The target is a DUF2795 domain-containing protein from Micrococcales.

Target sequence: MSTVHGAGGADPEATLAADLAGLRVALAEHPFPTRQDDLIAACIGRGVPARLCCRLSRLTRTREYASMAEVCADIVRVEEEAHALDG

Starting nanobody, numbered sequentially rather than by an antibody scheme: QVQLAESGGGLVQAGGSLRLSCAASGRTSSLALMGWFRQAPGKERDFVAGIFLSNGNTYYADSVKGRFTITRDNYKNTLYLQMDSLKPEDTAVYYCKGEEERIPPSPDDSVWGQGTLVTVSS

Co-folded model of the target and the binder:
């Protein structure tokens, strides 16, 4: 049930890496520190694809981030937790 | 193929309320993100509110926080925007947007409705 599938059976680790690269580009000029709400509003407003916005939507709503590195680390943590539940 | 159809726009006095509806039809199970945008005369289309369909989380532009509420009825495949405490600055054509989550991600994953006009008079 909690298995994560990409369309056509894409490699989850490669998909995560590509998503993080896309978010770094999309948020290259976003000011920090920032809240999760501000990150998502910026991405949606710029037309960033839903898949990347969905990565942000899974983060803790109450968290403030000091850098893009912190955002990326939290996305990885959420993905690792999802995989651990499958195991 | 997903089709979106907005309704509920109209003329309302400042301080009043309206509720917009966006009926989704077709392959709606593929949608991951839905939202409302608006375009005032002579301006670009701006984000208003969004909802992620997997977890129900909602997000709002600062200009509408506390006044607008986005909701979705999964059984009817309908997205709503409740607009309270309306201001003349809210006057715009409001568009519903639906977006699929695809790999690889693409801007072409989105679909728009035809728009519904909201006019707020002072």
């Amino acid at each position: 049930m909690s298995t994560v599938h990409g369309a056509g059976g894409a490699d989850p680790e490669a998909t995560l890496a590509a998503d993080l690269a896309g978010l770094r580009v999309a948020l290259a000029e976003h000011p920090f520190p920032t809240r999760q709400d501000d990150l998502i509003a910026a991405c949606i407003g710029r037309g960033v694809p839903a898949r990347l916005c969905c990565r942000l939507s899974r983060l803790t709503r109450t968290r403030e981030y000091a850098s893009m590195a912190e955002v990326c680390a939290d996305i990885v943590r959420v993905e690792e937790e999802a995989h651990a539940l499958d195991g | 193929q997903v089709q979106l159809a907005e309704s509920g726009g109209g003329l309302v006095q400042a301080g009043g309320s309206l509720r917009l509806s966006c009926a989704a039809s077709g392959r709606t199970s593929s949608l991951a993100l839905m939202g409302w945008f608006r375009q005032a005369p002579g301006k670009e289309r701006d984000f208003v509110a969004g909802i992620f369909l997997s977890n129900g989380n909602t997000y709002y532009a600062d200009s509408v926080k506390g006044r607008f509420t986005i909701t979705r009825d999964n059984y009817k495949n309908t997205l709503y925007l409740q607009m309270d405490s309306l201001k003349p600055e809210d006057t715009a054509v409001y568009y519903c947007k639906g977006e699929e989550e695809r790999i690889p991600p693409s801007p072409d994953d989105s679909v728009w409705g035809q728009g519904t006009l909201v006019t707020v008079s002072s």

Every structure and outcome here is computed, and none is an experimental measurement.

## Variant 1: L33P, F52A, Y59W, E99R

All four binder residues start in contact with the target. L33 rests on I44 and A50, and F52 on I40, I44, C53, C54 and S57. Y59 hydrogen-bonds to target Q36 and R61, and E99 to the backbone of target A50.

With these substitutions in place, predicted binding is far worse than for the starting design, which remains the incumbent. No reliable pose emerges. Lost nonpolar packing is a plausible cause, but no single substitution can be blamed.

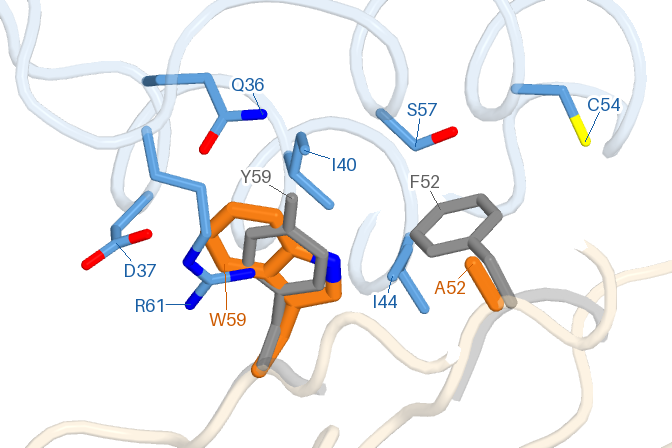
Y59W and F52A are laid onto the earlier pose near target Q36, I40, I44 and R61, with old side chains gray, new ones orange and target residues blue. These views use one predicted model apiece and draw its polar contacts as dashes; the text follows the consensus of the predictions, so the two can differ.

## Variant 2: L33W, F52L, E100Y, P107V

Binder L33 and F52 share target I44, while E100 and P107 in CDR3 only graze target A50 and P49, respectively.

In the modelled complex, this variant binds far less favorably than the incumbent. W33 still meets target I44 and A50, but L52 keeps only S57, and binder Y59 loses both hydrogen bonds. The bulky tryptophan may displace its neighbors, though it is not tested alone.

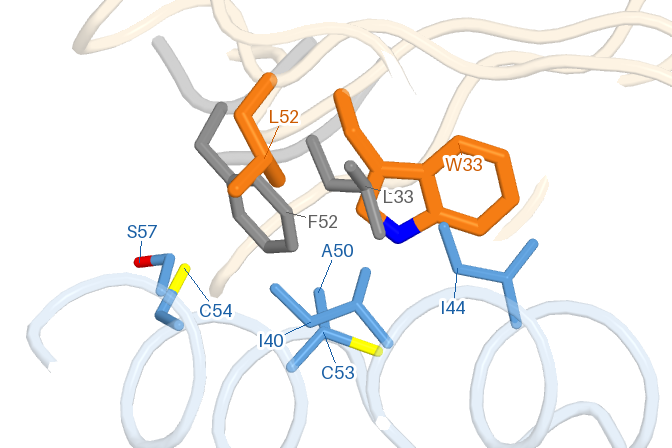
F52L and L33W are shown with target I40, I44, A50, C53, C54 and S57.

## Variant 3: F52P, Y59F, E101S, R102V

Besides the two CDR2 aromatics, this changes binder E101, which forms salt bridges with target R51 and R58, and R102, which brushes R51.

Its computed binding is judged far worse than the incumbent's, and its placement is uncertain. The substitutions remove a ring, a hydroxyl and a negative charge, and proline may strain the backbone. Any of these could contribute.

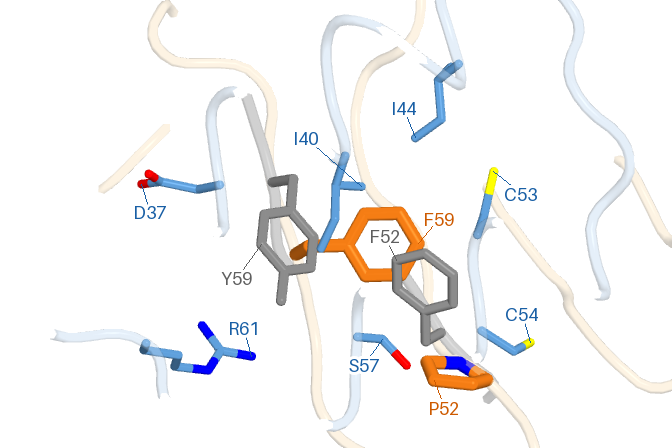
Y59F and F52P are shown near target D37, I40, I44, C53 and R61.

## Variant 4: L33T, F52I, Y59W, S106G

Binder L33, F52 and Y59 together cover the target surface around I40 and I44. Binder S106 has only a glancing contact with target P49.

The variant is predicted to rank far below the incumbent as a binder. There is no dependable pose to inspect, but reshaping three packing residues at once may spoil their joint fit.

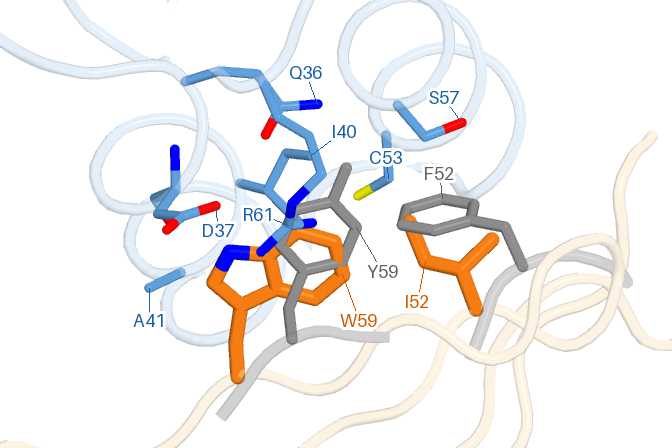
Y59W and F52I appear with target Q36, D37, I40, C53 and R61.

## Variant 5: F52W, E99I, I103Y, P105Y

F52 changes alongside three CDR3 residues. Binder E99 contacts target A50, I103 lies against R51, and P105 against P49, R51 and L52.

Following these substitutions, the target is expected to be bound far more weakly than by the incumbent. No convincing arrangement of the complex is found. Crowding by three larger rings and loss of the E99 hydrogen bond are both possible causes.

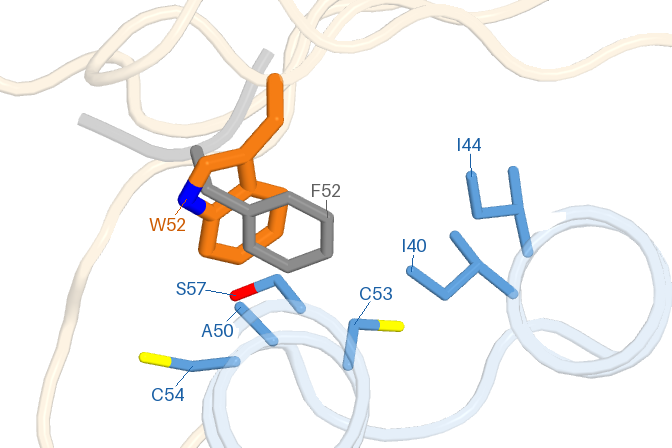
F52W is shown among target I40, I44, A50, C53, C54 and S57.

## Variant 6: Y59S

Binder Y59, in CDR2, lies against target Q36, D37, I40 and R61 and hydrogen-bonds to Q36 and R61.

Y59S leaves the predicted hold on the target tighter, and this variant becomes the incumbent. Serine touches only target I40, while binder L33 gains contact with target C53. The tyrosine's hydrogen bonds may be worth little in that arrangement, since polar groups must shed water to pair, and a small residue may let the binder settle better.

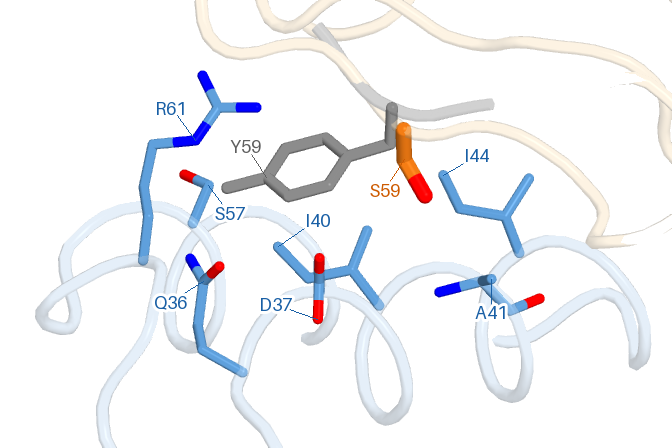
Y59S is shown with target Q36, D37, I40 and R61.

## Variant 7: N55R, E99L, E100P, R102N

Binder E99 hydrogen-bonds to the backbone of target A50. The others make marginal contacts, N55 with target S57 and R58, E100 with A50, and R102 with R51.

With these in place, the nanobody is predicted to bind far worse than the incumbent. The pose shifts, and CDR3 makes new hydrogen bonds to target A50 and R51. However, L99 trades target A50 for I44, L33 leaves A50, F52 leaves I44, and R55 sits near target R58. Charge repulsion and disturbed packing probably outweigh the new bonds.

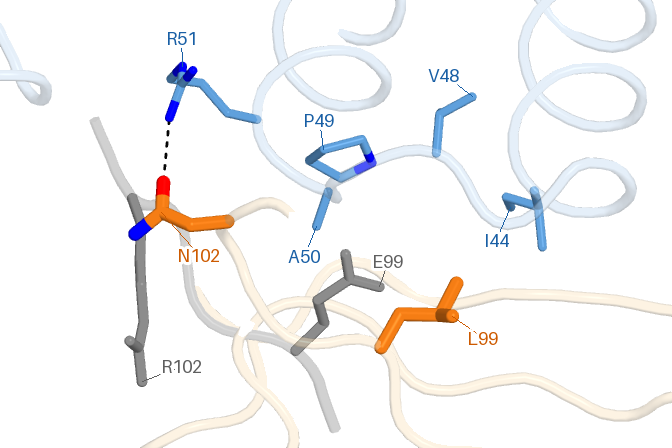
E99L and R102N appear with target I44, V48, P49, A50 and R51.

## Variant 8: R102Y

Binder R102 sits at the edge of the interface, just reaching target R51.

In the modelled complex, R102Y binds about as favorably as the incumbent and is not kept. Tyrosine also just reaches R51, suggesting that this side chain matters little. Binder L33 loses target C53 and F52 loses I44, without evident cost.

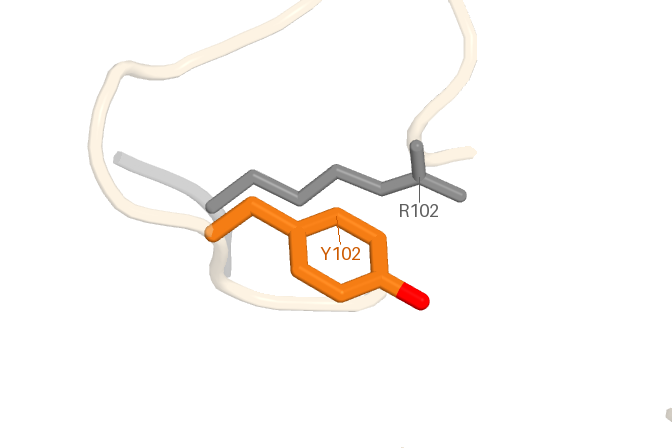
R102Y is shown with no target residue close enough to draw.

## Variant 9: R102Q

The same binder arginine, in light contact with target R51, becomes a neutral glutamine.

Computed binding is judged roughly equivalent, and the incumbent stays. Q102 remains peripheral, and removing the positive charge brings no apparent gain. Binder E99 loses its hydrogen bond to target A50, so that bond may be dispensable.

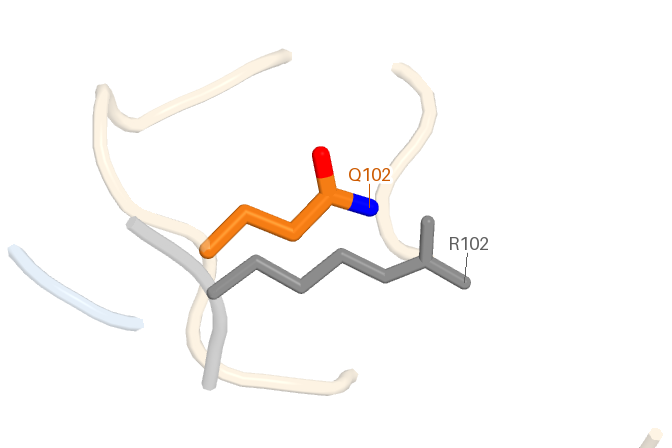
R102Q appears without any target residue in drawing range.

## Variant 10: A32D, L33D, F52R, P107R

In CDR1, A32 grazes target C54, and L33 covers I44, A50 and C53. Binder F52 shares that patch, while P107 has no stable contact.

The prediction places this variant far below the incumbent, with no trustworthy pose. Charges at 33 and 52 would be costly to bury against a largely nonpolar surface, a likely explanation that this combination cannot isolate.

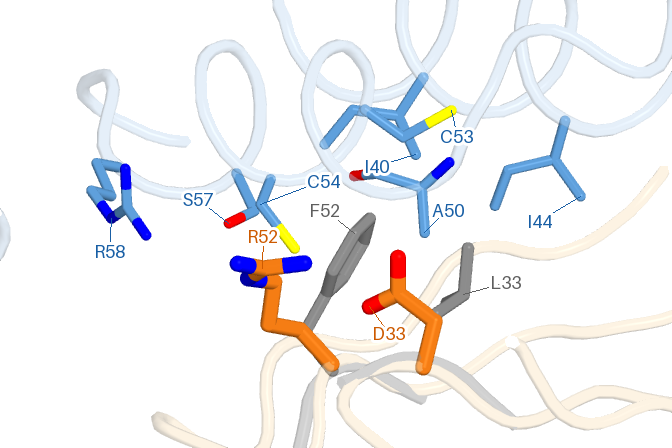
F52R and L33D are laid onto the earlier pose near target I40, I44, A50, C53 and C54.

## Variant 11: L33E, F52Y, N55D, S59T

Binder L33 and F52 cover the nonpolar patch, N55 skims target S57 and R58, and S59 touches target I40.

After these substitutions, the target is expected to be bound far less well than by the incumbent. The binder cannot be placed with confidence. A carboxylate and a hydroxyl facing the nonpolar patch may be responsible, though the other two changes could contribute.

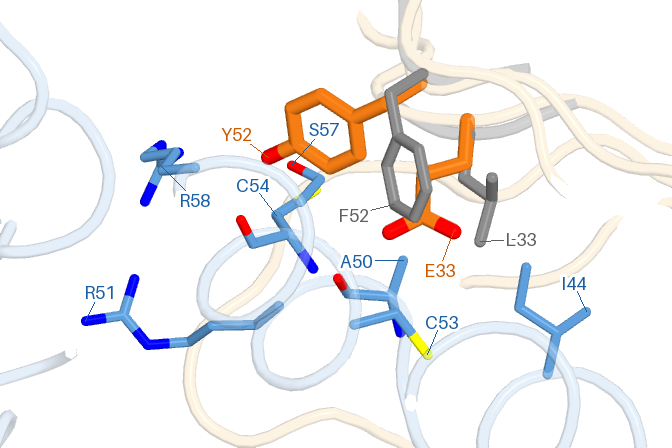
F52Y and L33E are laid onto the earlier pose near target I44, A50, C53, C54 and S57.

## Variant 12: F52L

Binder F52 spans two target helices, touching I40 and I44 on one and C53, C54 and S57 on the other.

F52L leaves the predicted hold about as it was, and phenylalanine stays. Leucine keeps all those partners except I44. Binder N55 and S59 gain hydrogen bonds to the target backbone, perhaps offsetting losses that include E101's salt bridge to target R58. Leucine is tolerated here, so F52L alone seems unlikely to explain variant 2.

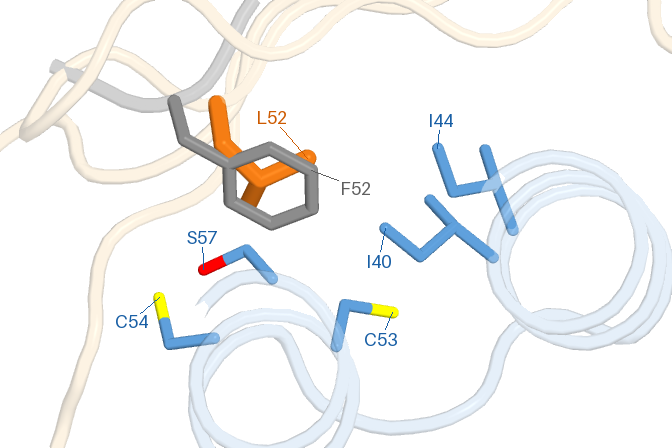
F52L is shown against target I40, I44, C53, C54 and S57.

## Variant 13: N57G

Binder N57, in CDR2, hydrogen-bonds to target R61 and to the backbone of target S57.

With N57G in place, predicted binding is about the same, and the incumbent stands. Glycine makes no lasting contact, but binder N55 picks up a hydrogen bond to the backbone of target S57, which may compensate.

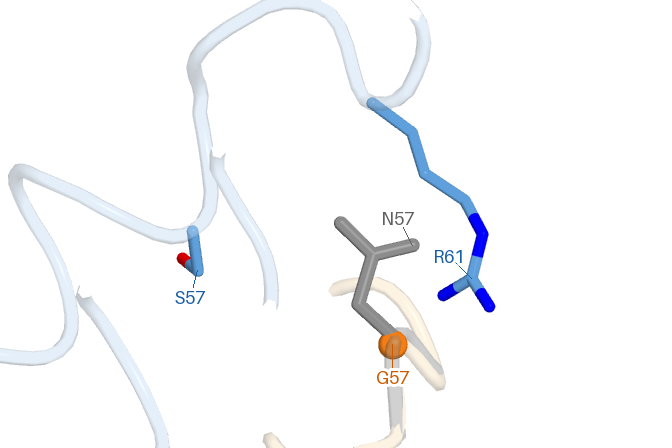
N57G is shown beside target S57 and R61.

## Variant 14: S59K

The incumbent's S59 touches only target I40.

In the modelled complex, S59K binds far less favorably. Lysine keeps I40 and adds a salt bridge to target D37 and a hydrogen bond to Q36. It also brings a positive charge close to target R61, and binder N57 no longer rests against that arginine. Repulsion and the cost of desolvating lysine may exceed what the salt bridge returns.

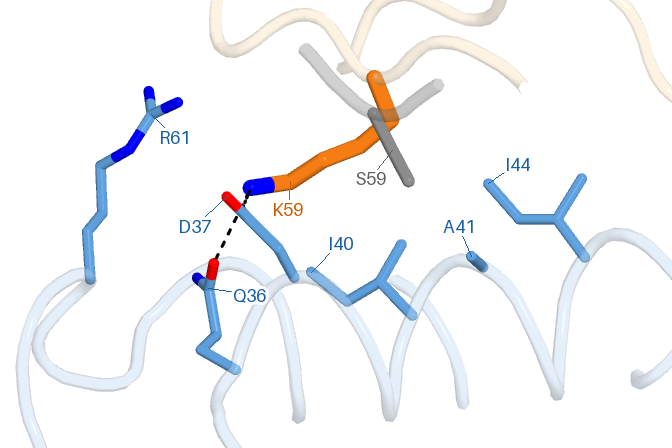
S59K appears with target Q36, D37, I40 and R61.

## Variant 15: S54F, S59Y, R102Y, S110V

Binder S54 in CDR2 and S110 in CDR3 have no stable target contact. S59 touches target I40, and R102 grazes R51.

Computed binding is judged better, and this variant becomes the incumbent with all four substitutions. F54 adds packing against target C54 and R58. The restored Y59 now lies on target D37, I40, A41 and I44 without its original hydrogen bonds, while Y102 and V110 stay peripheral. Binder N55 gains hydrogen bonds to target S57, and E101 loses its salt bridge to R51.

The packing by F54 and Y59 is a plausible source of the gain, but neither is isolated. Read with variant 6, this suggests that tyrosine's value at 59 depends on how it sits.

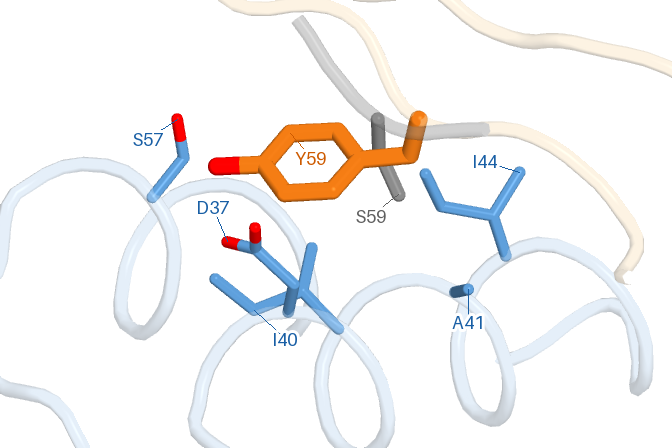
S59Y is shown with target D37, I40, A41, I44 and S57.

## Variant 16: D109E

Binder D109, in CDR3, has no persistent target contact. Glutamate keeps its charge and adds one methylene.

D109E is predicted to rank far below the incumbent and is dropped. E109 makes no stable contact either, yet binder E101 loses target C54 and R58, and Y59 moves from target A41 back toward Q36 and R61. A change in loop shape is possible, but the contacts do not explain how it would arise.

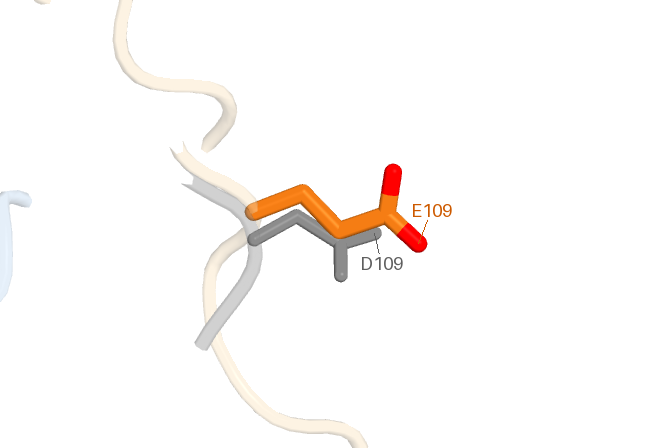
D109E is shown with no target residue near enough to include.

## The resulting design

Variant 15 is the best overall, with far better predicted binding than the start and a confidently modelled interface. Because position 59 returns to tyrosine, its net substitutions are S54F, R102Y and S110V.

Final sequence: QVQLAESGGGLVQAGGSLRLSCAASGRTSSLALMGWFRQAPGKERDFVAGIFLFNGNTYYADSVKGRFTITRDNYKNTLYLQMDSLKPEDTAVYYCKGEEEYIPPSPDDVVWGQGTLVTVSS

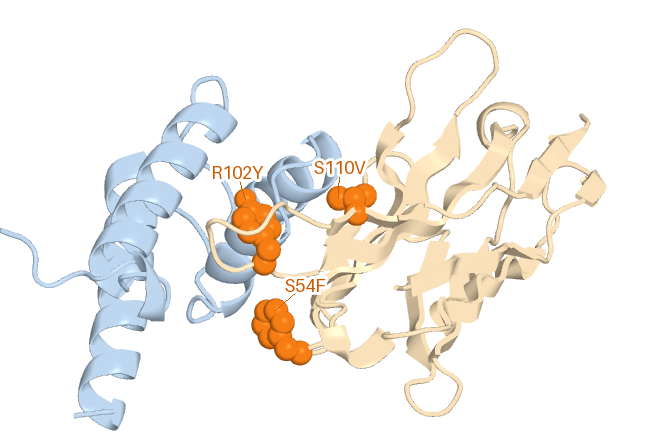
The final complex shows the target in pale blue and the binder in pale orange, with side chains that differ from the start as orange spheres.

## What the predictions favor

The predictions favor nonpolar coverage of the target helices bearing I40, I44, A50, C53 and C54. Binder L33, framework F47 and F52 supply it, with leucine tolerated at 52, and F54 extends it toward target R58. Position 59 suits either a small serine or, in the final combination, a tyrosine lying along target D37, I40, A41 and I44.

Around this core, the best design places polar side chains, pairing binder N55 with target S57, E99 with the A50 backbone, E101 with R58 and K65 with D38. Individual polar contacts often seem exchangeable, and binder positions 57 and 102 tolerate the single substitutions tried.

The clearest things to avoid are lysine at 59 and glutamate at 109, each predicted to be very costly alone. Charge or proline at 33 and 52, and arginine at 55, also look unfavorable, although that evidence comes only from combinations. Every variant that changes F52 along with other residues is predicted to bind far worse, which argues for preserving the core and adding packing at its edge.